# Substitutions in a minibinder against a bacterial DUF5666 domain-containing protein

Target, a bacterial DUF5666 domain-containing protein: MHCRSLQFVCFVVFSLLTSMAQESKAPAVLQPGAEYSGMYNFLRDGEFVQVTVEDHGNVTGFISRFGDSESDRGAFLDHFFKQGKLDGNKLSFTTQVVHGVSFEFRGTVDRGDGKKTGDEAYYVLKGTLTETATDEAKKTSSRTREVALKSFPQDMSPPRP

Starting binder: DEEERELLLFLISKLRALLYLIRKFGDKEEAREIVEELEGAEDIEELKEVLEKIREYMKKSKMTPNRRESFERFLNYMEFLMERYQQ

Modelled complex:
């Protein structure tokens, strides 16, 4: 008796999800700020910021950078976001401390020089980047610079034959 | 040869970072197993096989469409780097 009721409920839920999914699939992603998600250049060649815009204006991701000191030479350092927020085009994030260093970005996601969606530098993270370093004596120092971090091109597919 | 090794180490590092970000949305033991395979990859072809396992892992994970698309763009860039090197 109750097995048929469970099958009916599962069927109805599946049908509703299928219908909503079909209608939602017409555009790939239409969430506010979803188009800002992706990869951005960081400070040096080969460094980047991975940005994921999530629900309720939350932003996750990480900064990938190379080590600066002799003891860190050749190291790939990943600074995951501790907090990230997007409000309209206003973006901010802070990172975890890795090897005594953390970052804070405050700025906006602006249009850049790219001509169409998916071109390199179609978006730019423009604002201030604060690097905070903590030494062995627990003393902190900070350096703030203005940055314009250009988006990667999104068309990474191989050429068709 | 040295160029391939540097690319391999770079890609392993970045795919491990991705797995660290996404493991909270899926089975953590499966993610650990994929990391072990990732760190054992000896060339780009083996790494491509691991990349496909990461795609399958993401399909089974609890992700919003926006989050999944963002991580797929990341994987597509990693794959682009592999293919560009092999040309």

None of these binders was made or assayed; all structures and outcomes are computed predictions.

## Leucine 21 to tyrosine, arginine 73 to lysine

The binder's Leu21 rests against target Phe62 and Phe80, while its Arg73 touches target Gln154 and hydrogen-bonds to the Ser37 backbone. How does replacing both affect the starting design?

Result: Computed binding goes down. Lys73 keeps the arginine's contacts, but Tyr21 trades Phe62 for a hydrogen bond to target Thr60, possibly a poor exchange. Binder Tyr20 and Tyr77 also lose packing. The starting design remains the running best.

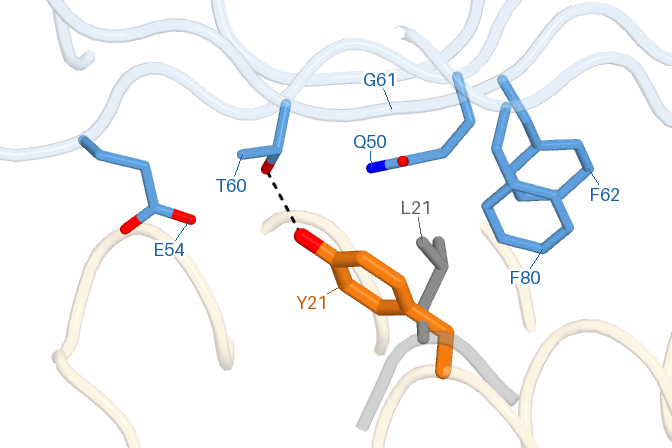
Leucine 21 (gray) to tyrosine (orange), with target Thr60, Phe62 and Phe80 (blue). Only one of the repeated predictions is pictured each time, with dashes for its possible hydrogen bonds; some don't hold up in repeat predictions, and the text doesn't count them.

## Tyrosine 20 to tryptophan, serine 70 to alanine

Tyr20 leans on target Phe80, and Ser70 hydrogen-bonds to target Gln50, Thr52 and the Val51 backbone. What follows from enlarging one and trimming the other?

Result: The variant is inferior by the score and cannot be reliably placed on the target. The bulkier ring or the missing hydroxyl could be responsible.

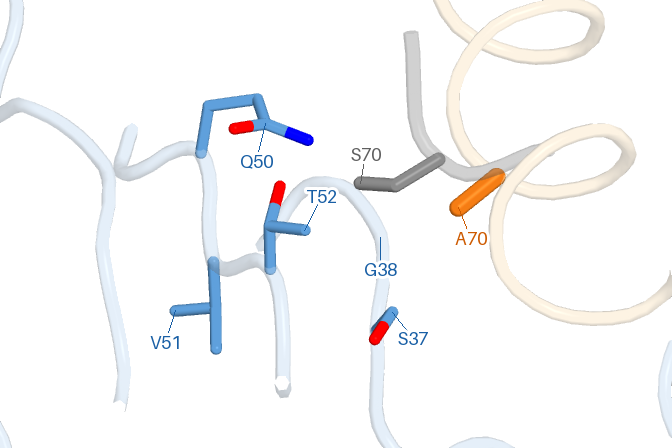
Serine 70 to alanine, beside target Gln50, Val51 and Thr52.

## Alanine 17 to lysine, phenylalanine 71 to leucine

Ala17 sits against target Phe62 and Phe80; Phe71 grazes target Gln50 and Thr52. How do lysine and leucine fare here?

Result: The pair is predicted to be damaging, and the docking becomes uncertain. A long, charged lysine may fit poorly against those aromatic rings, though its effect is not isolated.

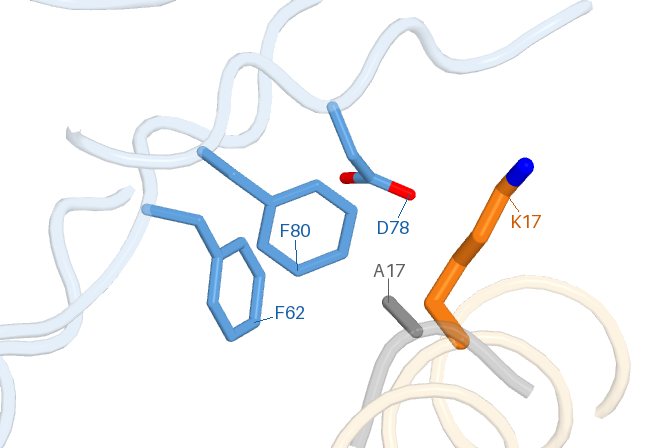
Alanine 17 to lysine, near target Phe62, Asp78 and Phe80.

## Lysine 14 to tyrosine, leucine 21 to phenylalanine

Lys14 lies along target Phe48, hydrogen-bonds to Ser64 and forms a salt bridge with Asp78. Leu21 meets target Phe62 and Phe80. What if both become aromatic?

Result: Computed binding goes down sharply, with no dependable bound arrangement. Tyrosine cannot supply the salt bridge, which probably contributes.

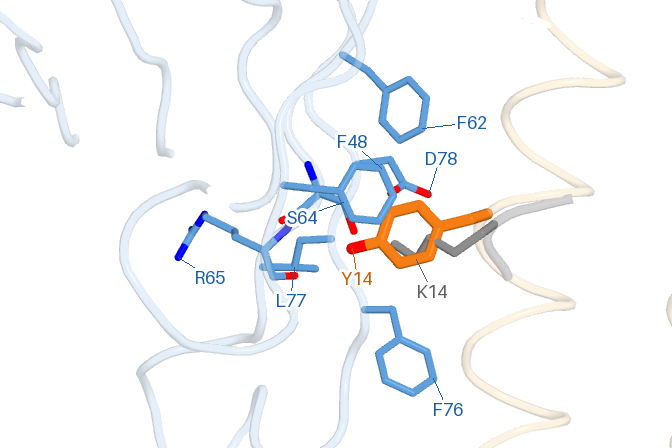
Lysine 14 to tyrosine, overlaid on the earlier pose, with target Phe48, Ser64 and Asp78.

## Leucine 21 to phenylalanine

How does this substitution do alone, where Leu21 touches target Phe62 and Phe80?

Result: It is inferior by the score, and its placement is unclear. The site seems to suit leucine's shape better than a ring. The loss is milder than in the preceding variant, suggesting that replacing Lys14 carries its own cost.

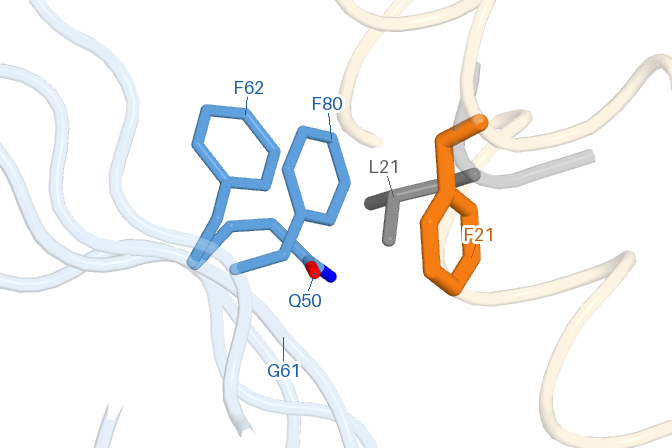
Leucine 21 to phenylalanine, beside target Phe62 and Phe80.

## Phenylalanine 10 to alanine

Phe10 lies against target Phe76. What happens when its ring is removed?

Result: Computed binding goes down steeply, and no convincing complex emerges. A methyl group presumably cannot replace the ring's broad nonpolar contact.

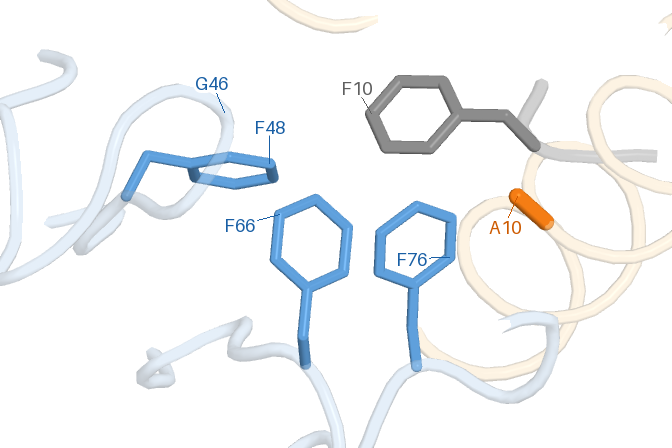
Phenylalanine 10 to alanine, near target Phe66 and Phe76.

## Serine 70 to threonine

Ser70 hydrogen-bonds to Gln50, Val51 and Thr52 along a target strand. What does an added methyl group do?

Result: Computed binding goes up, and this variant becomes the running best. Thr70 settles against target Ser37 without those hydrogen bonds, and binder Arg67 leaves target Thr52. The new packing may outweigh polar contacts that water could also satisfy.

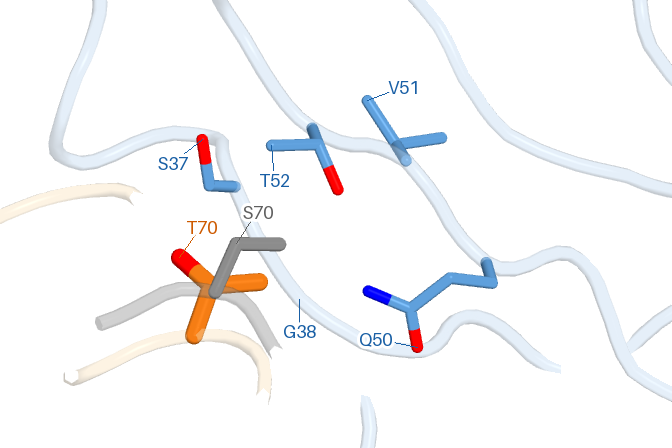
Serine 70 to threonine, with target Ser37, Gln50 and Thr52.

## Phenylalanine 10 to glutamate, glutamate 83 to serine

Phe10 now contacts target Phe66 and Phe76, while Glu83 skims target Pro158. How does changing both play out?

Result: The variant is far inferior by the score, its position unresolved. Given the alanine outcome, losing Phe10 is the likelier cause, and a carboxylate is a poor partner for nonpolar rings.

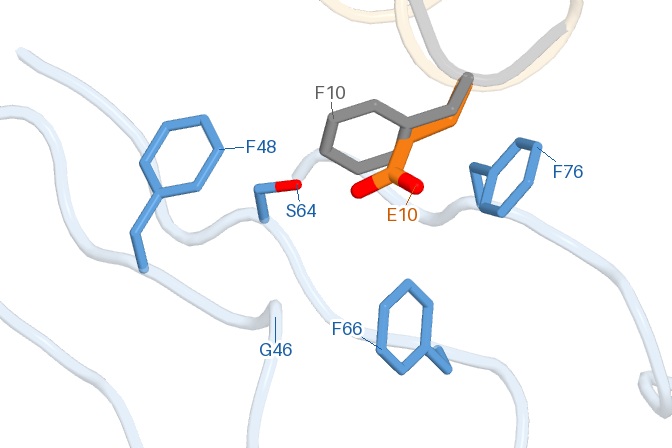
Phenylalanine 10 to glutamate, overlaid on the earlier pose, with target Phe66 and Phe76.

## Glutamate 6 to aspartate, proline 65 to glycine

Glu6 only brushes target Phe76, and Pro65 has no lasting target contact. What comes of smaller residues at both positions?

Result: They are predicted to be very damaging. The contacts do not explain this: both positions behave as before, and binder Asn66 even gains a hydrogen bond to target Ser37.

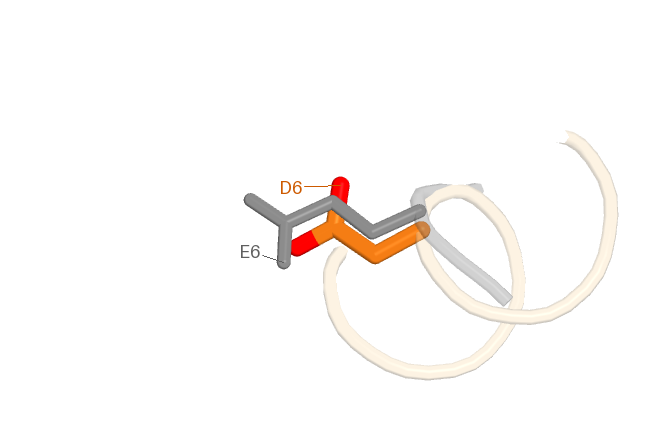
Glutamate 6 to aspartate, with no target residue near enough to draw.

## Phenylalanine 10 to tyrosine

Phe10 nestles against target Phe66 and Phe76. What is the effect of adding a hydroxyl to its ring?

Result: Computed binding goes down heavily, leaving no trustworthy pose. Together with alanine and glutamate, this suggests that the site needs a large, wholly nonpolar side chain.

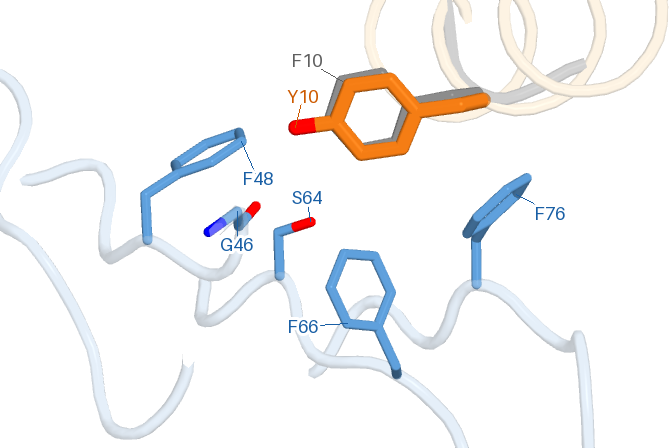
Phenylalanine 10 to tyrosine, overlaid on the earlier pose, with target Phe48, Phe66 and Phe76.

## Proline 65 to threonine

Pro65 makes no persistent contact with the target. Does exchanging it for threonine matter?

Result: The substitution is predicted to be tolerated, with little change, and is not carried forward. Thr65 likewise has no regular partner, which may explain the indifference.

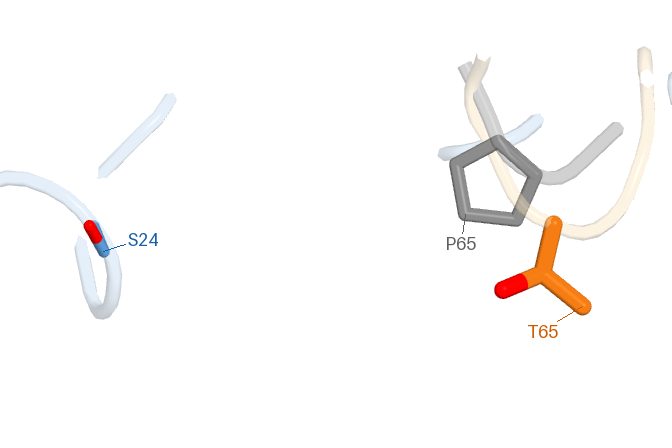
Proline 65 to threonine, with target Ser24.

## Glutamate 6 to phenylalanine, tyrosine 85 to alanine

Glu6 lies at the fringe of target Phe76; Tyr85 has no stable target partner. What happens when one gains a ring and the other loses one?

Result: The variant is far superior by the score and becomes the running best. Phe6 presses against Phe76, while Ala85 stays unengaged. Added aromatic packing is a plausible reason, although neither substitution is tried alone.

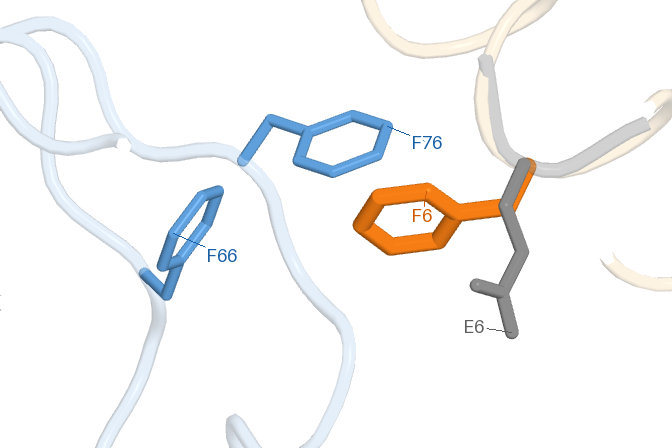
Glutamate 6 to phenylalanine, beside target Phe66 and Phe76.

## Arginine 73 to asparagine, phenylalanine 80 to glycine

Arg73 reaches target Ser37 and Gln154, and the binder's Phe80 covers target Met156. How does shortening both turn out?

Result: Computed binding goes down greatly. Asn73 disengages, Gly80 hardly reaches target Pro158, the binder shifts, and its Ser13 loses a hydrogen bond to target Asp78. The longer side chains may help hold the binder in place.

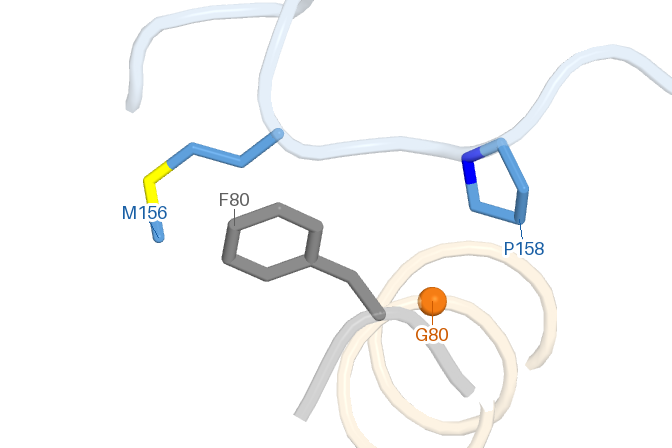
Phenylalanine 80 to glycine, near target Met156 and Pro158.

## Phenylalanine 71 to glycine, phenylalanine 74 to leucine

Phe71 lightly meets target Gln50 and Thr52, whereas Phe74 sits among target Met39, Phe48, Gln50 and Phe62. What if both rings go?

Result: This is predicted to be severely damaging, with no clear binding mode. Leucine may underfill the Phe74 site, and glycine may destabilize the helix.

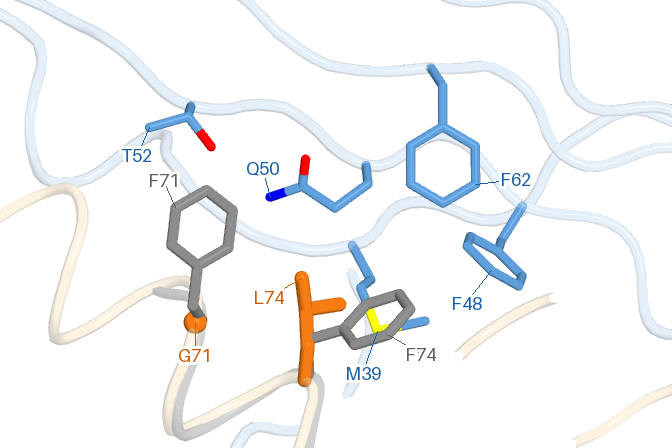
Phenylalanine 74 to leucine and phenylalanine 71 to glycine, overlaid on the earlier pose, with target Met39, Phe48, Gln50 and Phe62.

## Tyrosine 77 to methionine, phenylalanine 80 to histidine

Tyr77 touches target Met39, Phe152 and Met156, sharing the last with binder Phe80. How do methionine and histidine compare?

Result: By the score, they are far inferior. Met77 keeps the same partners, but His80 moves from Met156 to target Pro159. Poorer nonpolar coverage around Met156 may be the cause.

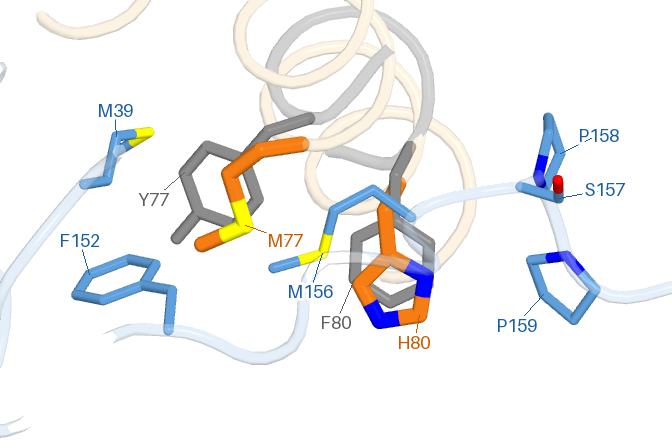
Tyrosine 77 to methionine and phenylalanine 80 to histidine, with target Met39, Phe152, Met156 and Pro159.

## Tyrosine 20 to glutamate, glutamate 83 to arginine

Tyr20 rests on target Phe80, and Glu83 now lacks a consistent target contact. What do these changes in charge bring?

Result: The pair is predicted to be advantageous, and both join the running best. Glu20 still touches Phe80, while Arg83 lies against target Pro158. Arginine's reach may extend the interface, but either substitution could supply the gain.

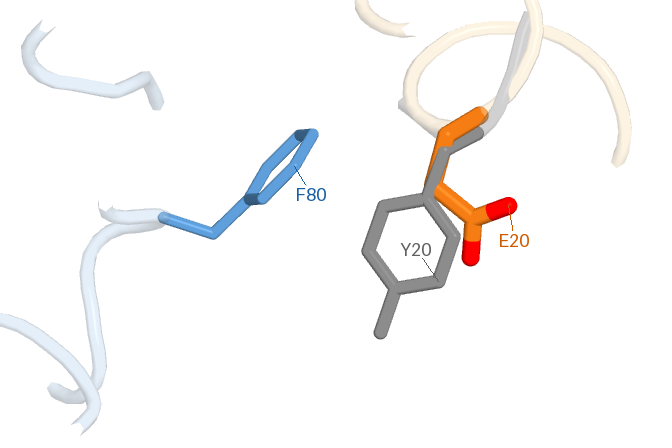
Tyrosine 20 to glutamate, beside target Phe80.

## Arginine 67 to alanine, glutamate 69 to lysine

Arg67 forms a salt bridge with target Glu54, while Glu69 has no regular target partner. What follows from replacing them?

Result: Computed binding is about unchanged, and the running best stands. Ala67 merely grazes target Thr52, but binder Lys24 takes up a salt bridge with Glu54 and binder Phe71 settles onto Thr52, perhaps compensating.

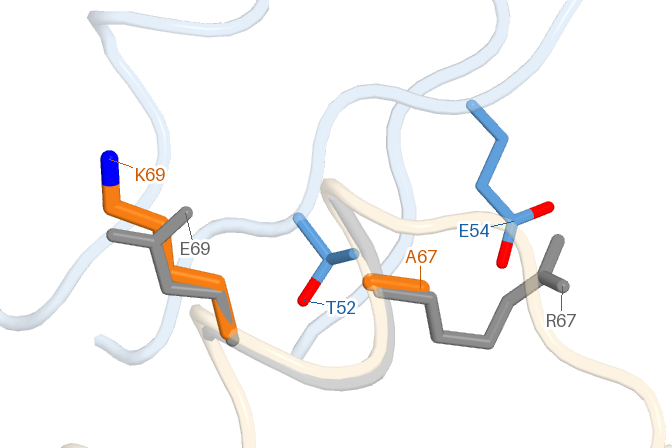
Arginine 67 to alanine and glutamate 69 to lysine, with target Thr52 and Glu54.

## Alanine 17 to methionine, leucine 21 to histidine

Ala17 and Leu21 both contact target Phe62, and Leu21 also meets target Phe80. How does this patch receive methionine and histidine?

Result: Computed binding goes down markedly. Met17 adds contacts with target Asp78 and Phe80, but His21 loses Phe62. Despite extra packing by binder Phe6 and Thr70, Ser13 loses its hydrogen bond to Asp78, and Lys14 its packing against target Phe48 and Ser64. Methionine may crowd its neighbors, and histidine may be too polar.

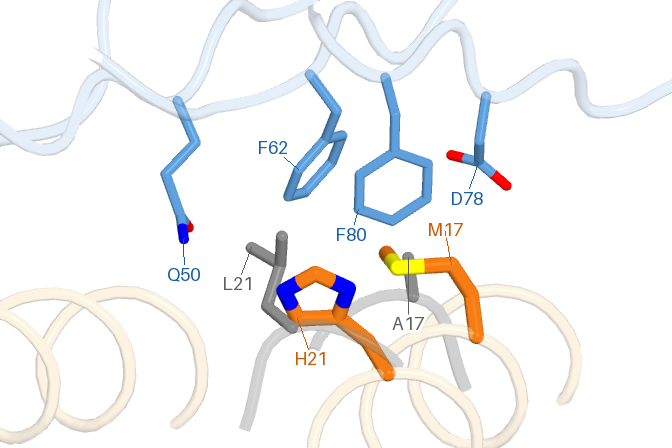
Alanine 17 to methionine and leucine 21 to histidine, with target Phe62, Asp78 and Phe80.

## What this target wants from a binder

The best design overall carries Phe6, Glu20, Thr70, Arg83 and Ala85, and its computed binding is far above that of the start.

Final binder: DEEERFLLLFLISKLRALLELIRKFGDKEEAREIVEELEGAEDIEELKEVLEKIREYMKKSKMTPNRRETFERFLNYMEFLMRRAQQ

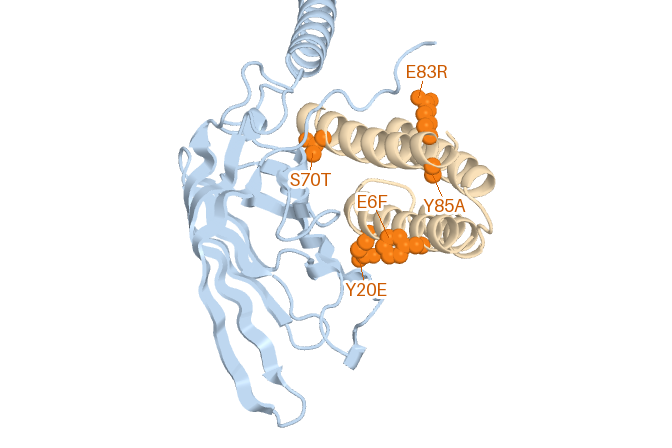
The final complex, with the target pale blue, the binder pale orange and the substituted side chains as orange spheres.

On the binder's first helix, the predictions favor nonpolar rings facing target Phe66 and Phe76: Phe10 above all, and probably Phe6. They also favor Lys14 paired with target Asp78, a small residue at 17, and leucine at 21 against target Phe62 and Phe80.

On the fourth helix, they favor threonine over serine at 70, a long hydrogen-bond donor at 73, and aromatic residues at 74, 77 and 80 over the target surface that includes Met39, Phe48 and Met156. Arg83 may add to the rim, whereas the Arg67 salt bridge appears replaceable.

The predictions argue against shrinking Phe10 or adding polarity to it, and against rings at 21. Less certainly, because the evidence comes from paired substitutions, they disfavor bulk at 17, removing the charge at 14, and placing glycine in the fourth helix.